# Mutating a minibinder against the phosphatase KdsC

The target is bacterial 3-deoxy-D-manno-octulosonate 8-phosphate phosphatase, KdsC: MVHLPNSIKEKARDIKLVVFDVDGVLTDGTLSYSESGEEVKHFNVKDGVGIKLLNTYDIVTAVISAKDSAPLRKRIADLDIPHFYPACKDKWEKLSELMNELWVEPNEVCYVGDDVIDLKVMKRIGLSITPADGFWLVKEHSDLITDAAGGKGVAREVADIVLGSRMPLEEAYIKAMLPEFEKTINI

The starting design is an 88-residue helical minibinder: MSFKEEYQLALEAIDKGDRKLLEETMNKYDIPASLVLGHFKRKAMEAKSEEEFFMILEKAKKYGPPEMKEEVDKFYEEVKEAGKLPFQ

Predicted complex (target, then binder):
């Protein structure tokens, strides 16, 4: 992991909840449409390990998406992400409800988004992260920009940032080397 | 002005009993009632006496946004039924 400013490391240490947008974050933003809607999405297996590891260290994960599709629902279920909000019309209101439910304050939330629909949320939470190919205005207002582009391991890199702020990464990944982790993960 | 400062203004409006300022602040900065509710729930669970607990809830109901009354009552009944009141 490359150098992070101390102020960013401090923000990352406070995080109890990591929230991901989907299109342009967990995917490259491509939508594969037919007359019956979106039937295929392309996810990255690297993200599955990252998300599982966050949960293993008691960092809650959530997905808030403006879209809803069968492949999205299947992927989220496979990842055992406990908080999933598809077809969301107001991401800030939904996240505020989730923070209330989880007893989490805004400064304890990391939000990963790539486009203007995410910007209101990203300006109001503790740690804002945008993928390398995120929209220029969102990058300007983000705390961090990942090296990974959307769909190329962004959630894995976010897990590295959050866990790496607290411990050496090799130590964080020790749990991923255990048979129990492999047996319970469905990446 | 940072969102933290904007949010603090809303909380201060409730403390002062200034419903007009509260309404203007929440609308201007898009502060959802659920966020404010979470704040008061946390403060109430940190209370060290029955008196403090109910004072916090009554302030939220009296001076908070309209939906706060129902949500606070629901919160209280849930904590009471679960046996998790912070005072005793």
């Amino acid at each position: 992991m490359v150098h992070l400013p101390n102020s960013i490391k401090e923000k990352a240490r406070d995080i109890k909840l990591v929230v991901f947008d989907v299109d342009g974050v967990l995917t490259d933003g491509t939508l594969s449409y037919s007359e019956s809607g979106e039937e295929v999405k392309h996810f990255n297996v690297k993200d599955g390990v990252g998300i599982k590891l966050l949960n293993t260290y008691d960092i809650v994960t959530a997905v808030i998406s403006a879209k809803d599709s069968a492949p999205l629902r299947k992927r989220i279920a496979d990842l055992d992400i406990p908080h999933f909000y598809p077809a969301c019309k107001d991401k800030w209101e939904k996240l505020s409800e989730l923070m209330n439910e989880l007893w989490v304050e805004p400064n304890e939330v990391c939000y990963v988004g790539d486009d203007v629909i995410d910007l209101k949320v990203m300006k109001r939470i503790g740690l804002s992260i945008t993928p390398a190919d995120g929209f220029w205005l969102v990058k300007e207002h983000s705390d961090l920009i990942t090296d990974a582009a959307g769909g190329k391991g962004v959630a894995r890199e976010v897990a590295d940032i959050v866990l790496g702020s607290r411990m050496p990464l090799e130590e964080a990944y020790i749990k991923a080397m255990l048979p129990e982790f492999e047996k319970t993960i469905n990446i | 002005m940072s969102f933290k400062e904007e949010y603090q203004l809303a909380l201060e409006a409730i403390d002062k009993g200034d419903r007009k300022l509260l309404e203007e602040t929440m609308n201007k900065y898009d502060i959802p009632a659920s966020l404010v509710l979470g704040h008061f729930k946390r403060k109430a669970m940190e209370a060290k006496s029955e008196e403090e607990f109910f004072m916090i809830l009554e302030k939220a109901k009296k001076y908070g946004p309209p939906e706060m009354k129902e949500e606070v009552d629901k919160f209280y009944e849930e904590v009471k039924e679960a046996g998790k009141l912070p005072f005793q």

The site offers two tryptophans amid charged and polar side chains. Binder Phe3, Pro32 and Leu35 gather around target Trp92, while binder Lys41, Arg42, Met45 and Phe75 lie against target Trp103. Binder Asp30 pairs with target Lys120 and Arg124.

All structures and outcomes here come from computational prediction, and none is measured. Each step is compared with the parent sequence, the best design so far. Mutations are always in the binder, and target residues are labelled as such.

## Step 1: Asp30→Met + Leu35→Ala

This pair is computed to be strongly unfavorable. Methionine cannot form loop residue Asp30's salt bridges to target Lys120 and Arg124. Alanine removes most of the helix 3 side chain that meets target Trp92, Met99 and Pro106. No reliable binding pose emerges, and either loss could be responsible.

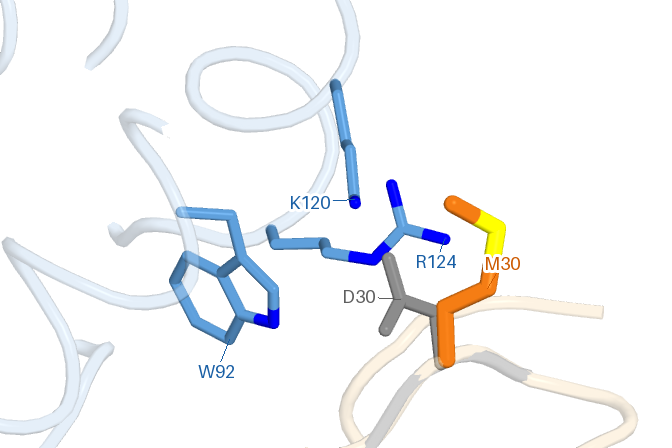
Asp30→Met, with the old side chain gray, the new one orange, and target Trp92, Lys120 and Arg124 blue. These views use one predicted model apiece and draw its polar contacts as dashes; the text follows the consensus of the predictions, so the two can differ.

## Step 2: Phe3→Val + Lys41→Arg

The computed effect is very unfavorable. Phe3, in helix 1, rests against target Trp92 and Arg124, and Lys41, in helix 3, hydrogen-bonds to target Asn100. Valine may be too short or arginine's tip too bulky, but the modelled complex is too uncertain to say.

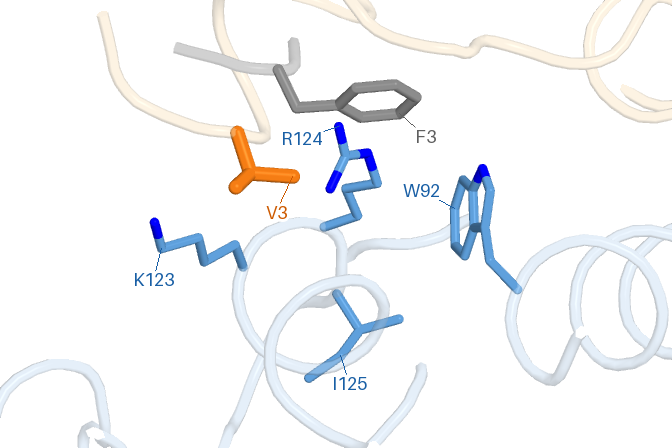
Phe3→Val beside target Trp92, Lys123, Arg124 and Ile125.

## Step 3: Tyr29→Leu + Gly83→Lys

Together these are computed to be highly unfavorable. Position 29, in helix 2, keeps its backbone hydrogen bond to target Arg124, and loop position 83 makes no lasting contact before or after. Tyr7 and His39 even gain contacts with target Pro106 and Glu105, so the interface does not explain the drop.

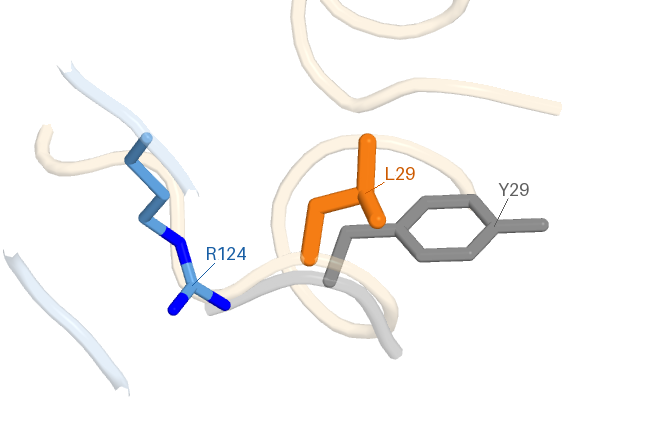
Tyr29→Leu next to target Arg124.

## Step 4: Leu35→Phe + Met45→Arg

The prediction is sharply unfavorable, and the binder cannot be placed with confidence. A rigid phenyl ring may fit poorly where leucine meets target Trp92 and Met99. Arginine, meanwhile, puts a charge where methionine gave target Trp103 a nonpolar partner.

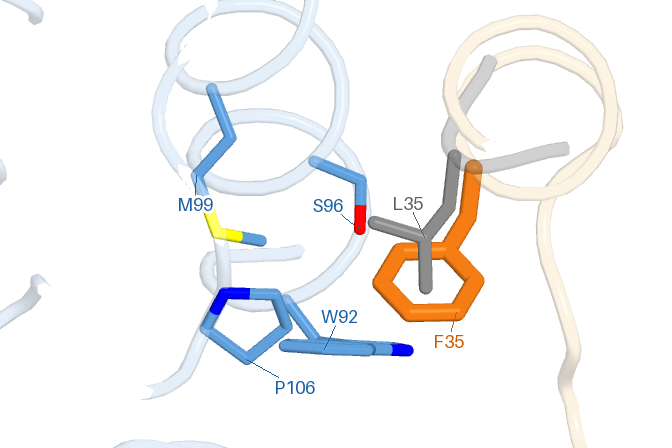
Leu35→Phe among target Trp92, Ser96, Met99 and Pro106.

## Step 5: Ser34→Asn + Leu35→Val

These helix 3 mutations are computed to be very unfavorable. Ser34 touches target Glu97 in the parent sequence, and asparagine needs more room. Valine is shorter than leucine and less suited to a helix. Either could matter, though the new contacts are uncertain.

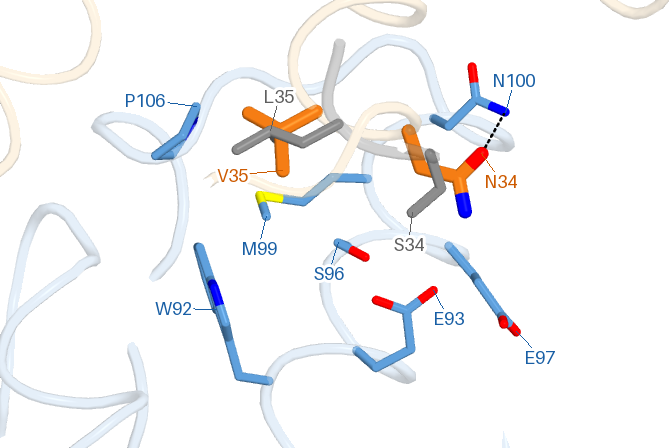
Ser34→Asn + Leu35→Val near target Trp92, Glu97, Met99 and Pro106.

## Step 6: Leu35→Lys + Arg42→His

A large unfavorable change is computed, with no dependable pose. Lysine would bring a charge into the nonpolar patch at target Trp92 and Met99. Histidine, shorter than arginine and mostly neutral, is unlikely to preserve Arg42's salt bridge to target Glu105.

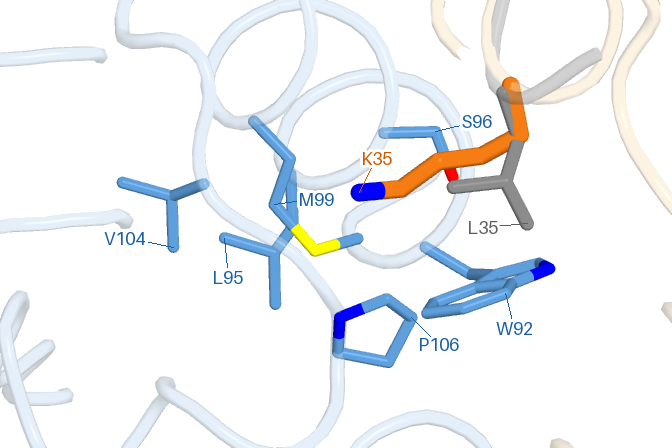
Leu35→Lys laid onto the earlier design's pose, near target Trp92, Met99 and Pro106.

## Step 7: Ile14→Leu + Ala60→Val

This pair is computed to be favorable, and both mutations enter the parent sequence. Neither position, in helices 1 and 4, holds a steady contact with the target. Elsewhere, Tyr7 and His39 gain hydrogen bonds to target Glu105, and Tyr7 settles against target Pro106. Altered packing within the binder may position its helices better, although similar contacts did not rescue step 3.

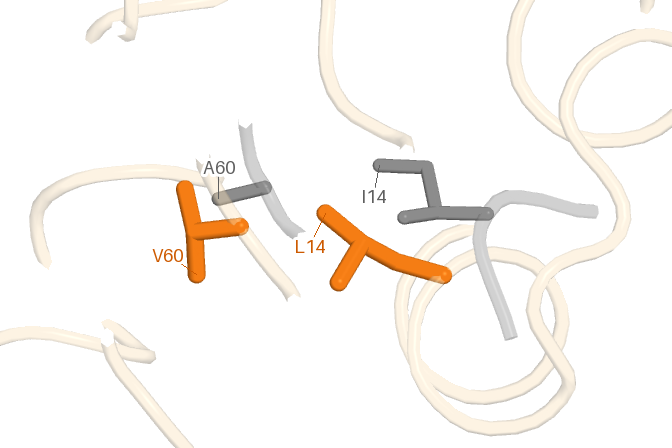
Ile14→Leu + Ala60→Val, with no target residue close enough to draw.

## Step 8: Ser34→Asn + Leu35→Val

On the new parent sequence, this pair is again computed to be strongly unfavorable. Asn34 meets target Asn100 instead of Glu97. Val35 touches target Ser96 and Pro106 but leaves target Trp92 and Met99. The Asp30 salt bridge to target Arg124 and the Lys41 hydrogen bond to target Asn100 also disappear, suggesting that a local misfit spreads.

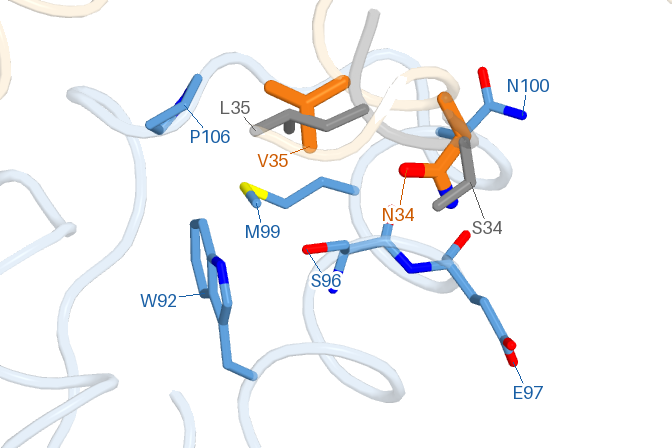
Ser34→Asn + Leu35→Val with target Trp92, Ser96, Asn100 and Pro106.

## Step 9: Phe3→Leu + Phe75→Ile

The computed outcome is very unfavorable and leaves the binder's placement unresolved. Phe3 lies against target Trp92, Pro106 and Arg124, and Phe75, in helix 5, against target Trp103. Both replacements remain hydrophobic, so ring size or shape probably matters at one position at least.

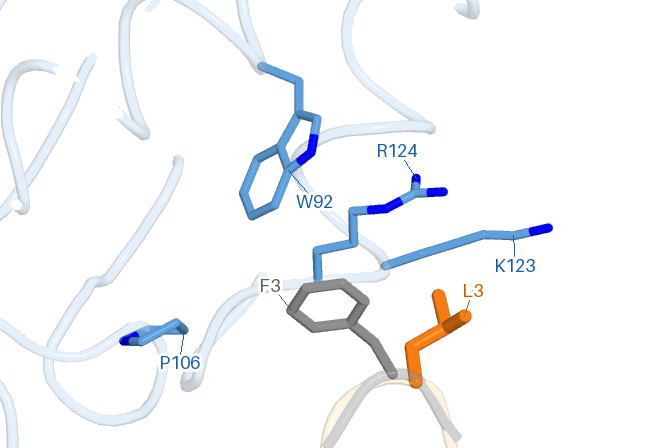
Phe3→Leu beside target Trp92, Pro106, Lys123 and Arg124.

## Step 10: Tyr29→Trp + Met45→Val

These mutations are computed to be unfavorable by a wide margin. Trp29 retains the backbone hydrogen bond to target Arg124, and Val45 still touches target Trp103. However, Asp30 loses its salt bridge to target Arg124, and Ser34 parts from target Glu97. The larger ring may disturb the adjoining loop.

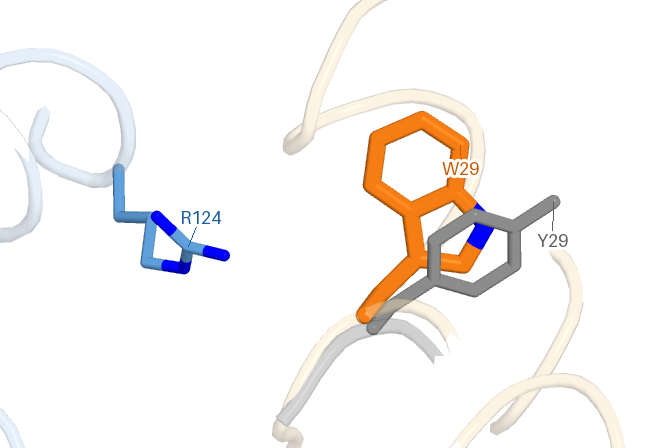
Tyr29→Trp next to target Arg124.

## Step 11: Tyr7→Leu + Asp30→Asn

Here the computed effect is unfavorable, though less severe. Leu7 only grazes target Pro106, and positions 7 and 39 both lose their hydrogen bonds to target Glu105. Asn30 keeps the backbone bond to target Trp92 but, being neutral, forfeits the salt bridges. A new hydrogen bond from Arg42 to the backbone of target Trp103 apparently cannot compensate.

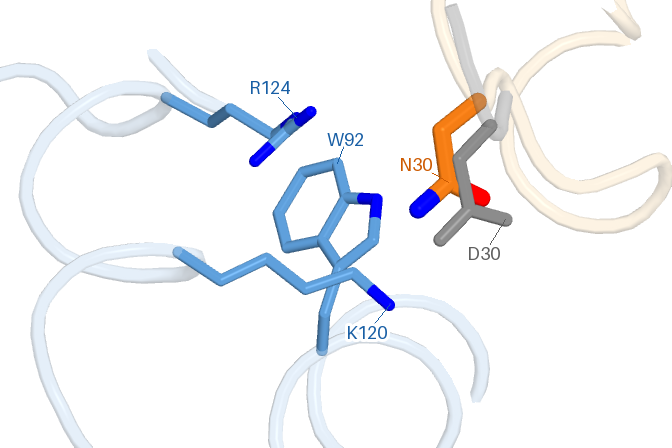
Asp30→Asn with target Trp92, Lys120 and Arg124.

## Step 12: Arg42→Pro + Phe75→Lys

The pair is computed to be highly unfavorable. Arg42's salt bridge, now to target Glu108, is lost, as is Phe75's contact with target Trp103. The binder shifts, separating Phe3 from target Trp92 and breaking Asp30's salt bridges. Proline removes a possible repulsion with target Lys16, but may also distort helix 3.

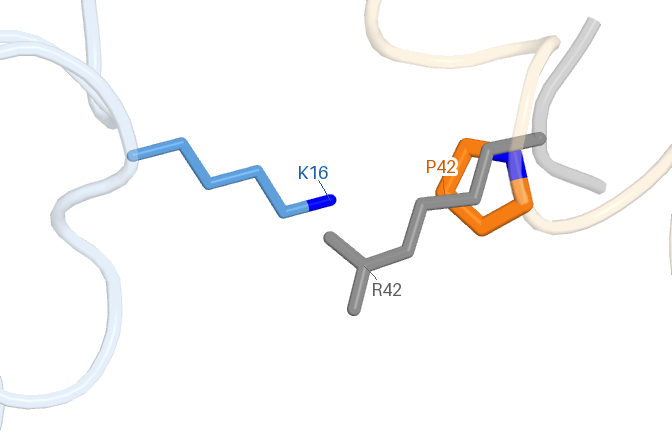
Arg42→Pro near target Lys16, with the old binder laid onto the new pose.

## Step 13: Pro32→Val + His39→Arg

A strongly unfavorable result is computed, without a trustworthy complex. Pro32 sits against target Trp92 and Ser96, and its ring may hold the loop in shape. Arginine could in principle pair with target Glu105, but may be too long to reproduce His39's hydrogen bond.

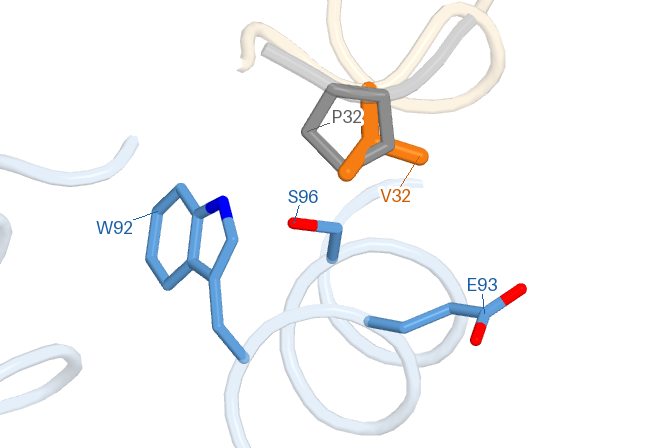
Pro32→Val beside target Trp92, Glu93 and Ser96.

## Step 14: Pro32→Val + Met45→Trp

This combination is also computed to be very unfavorable, and its pose is uncertain. Tryptophan may crowd target Trp103 where flexible methionine fits. The recurrence of Val32 casts suspicion on losing proline, though that mutation is never tested alone.

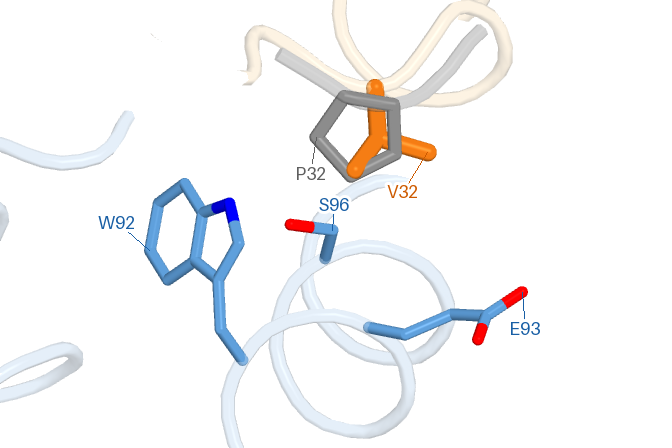
Pro32→Val with target Trp92, Glu93 and Ser96.

## Step 15: Asp30→Arg + Arg42→Leu

The prediction is heavily unfavorable, with no convincing placement of the binder. Arg30 would face the positive target Lys120 and Arg124, probably turning attraction into repulsion. Leu42 cannot maintain the salt bridge to target Glu108.

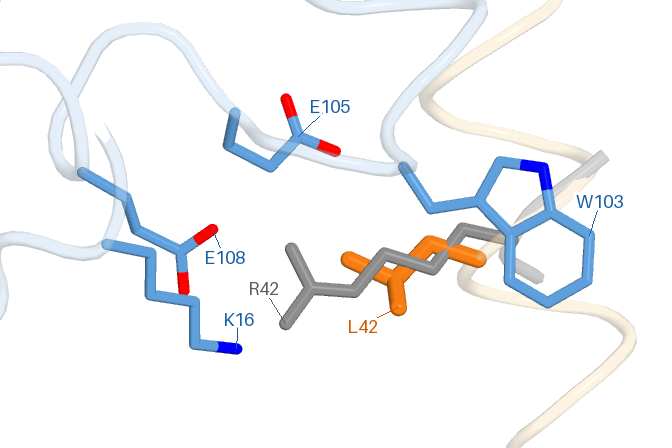
Arg42→Leu among target Lys16, Trp103, Glu105 and Glu108.

## Step 16: Glu6→Leu + Met68→Trp

Together these are computed to be strongly unfavorable. Neither position, in helices 1 and 5, steadily touches the target before or after. Yet Tyr29 and Asp30 lose backbone hydrogen bonds to target Arg124 and Trp92, respectively, and Ser34 leaves target Glu97. The effect appears to be indirect.

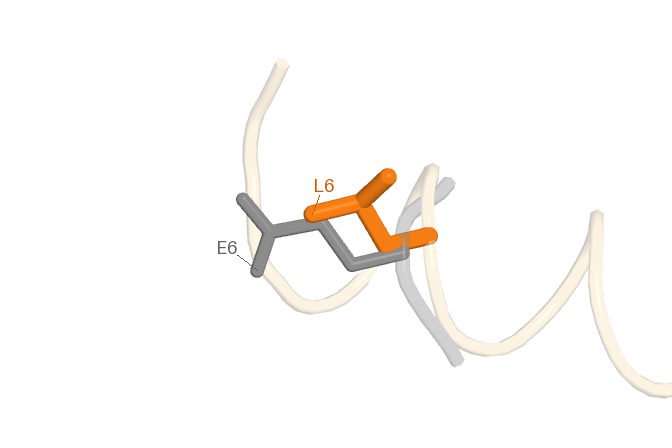
Glu6→Leu, with no target residue near enough to show.

## Step 17: Phe40→Tyr + Met68→Trp

The computed effect is favorable, and both mutations are carried forward. Neither residue makes a lasting target contact, but the binder closes around target Asn100: Ser34 touches it, while Glu71 and the backbone of Gly38 hydrogen-bond to it. Helices 3 and 5 may have adjusted their packing. Trp68 also appears in step 16, so its presence alone does not ensure a gain.

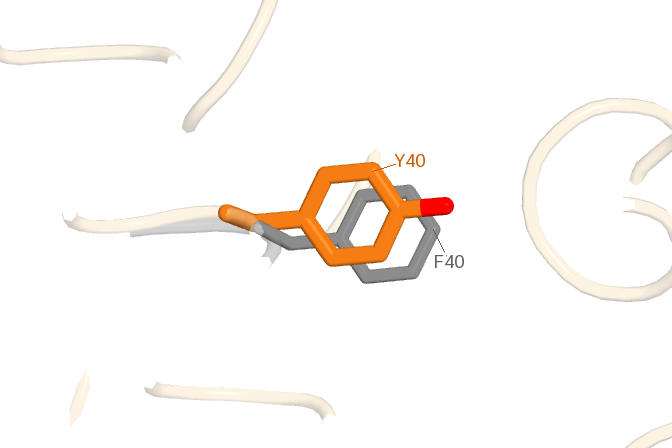
Phe40→Tyr, with no target residue within drawing range.

## Step 18: Tyr7→Phe + Leu35→Val

This pair is computed to be very unfavorable. Phe7 stays on target Pro106 but lacks the hydroxyl that bonded to target Glu105. Val35 touches target Ser96, Met99 and Pro106, but the binder shifts, and both position 35 and Phe3 lose target Trp92. As in step 8, valine seems too short.

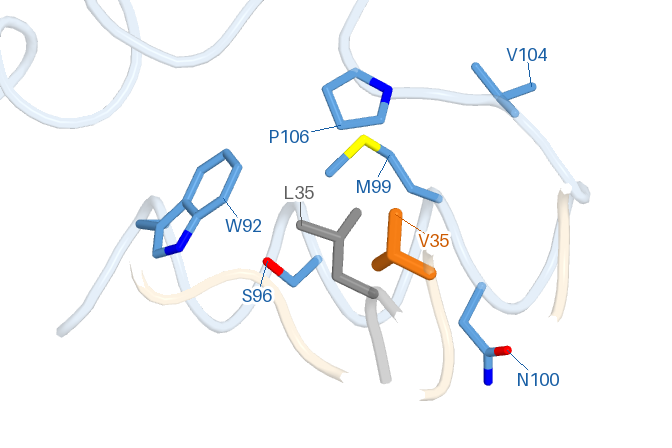
Leu35→Val among target Trp92, Ser96, Met99 and Pro106.

## The best design and what the target wants

The design from step 17 is the best, and its predicted interface is confident. It carries Ile14→Leu + Phe40→Tyr + Ala60→Val + Met68→Trp and is computed to be far more favorable than the start.

Its sequence is: MSFKEEYQLALEALDKGDRKLLEETMNKYDIPASLVLGHYKRKAMEAKSEEEFFMILEKVKKYGPPEWKEEVDKFYEEVKEAGKLPFQ

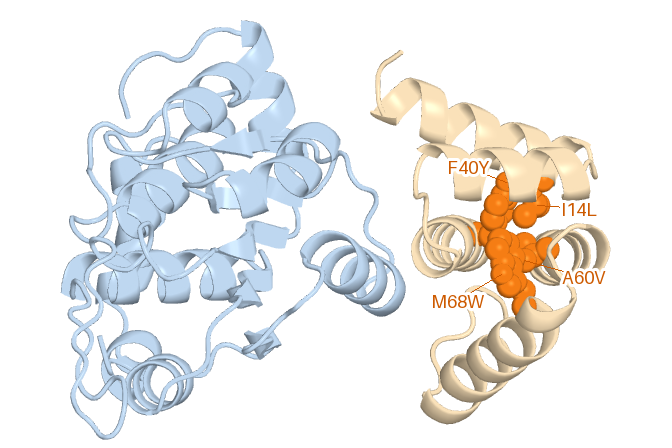
The final complex, with the target pale blue, the binder pale orange and the side chains that differ from the start as orange spheres.

The predictions favor close nonpolar packing around both target tryptophans. For target Trp92, that means aromatic Phe3, rigid Pro32 and a leucine at position 35. For target Trp103, it means Met45, Phe75, Val79 and the long side chains of Lys41 and Arg42.

Around these patches, they favor matched polar partners: acidic Asp30 near target Lys120 and Arg124, hydrogen-bonding Tyr7 and His39 at target Glu105, and basic Arg42 at target Glu108. Lys41, Glu71 and the Gly38 backbone supply hydrogen bonds to target Asn100.

They argue against resizing or charging Leu35, removing Asp30's charge, replacing Pro32 or the contacting aromatic rings, and putting proline in helix 3. Because the mutations come in pairs, each preference is an inference. Both predicted gains leave the contacting side chains intact and change residues away from the interface, although step 16 shows that such changes can also be costly.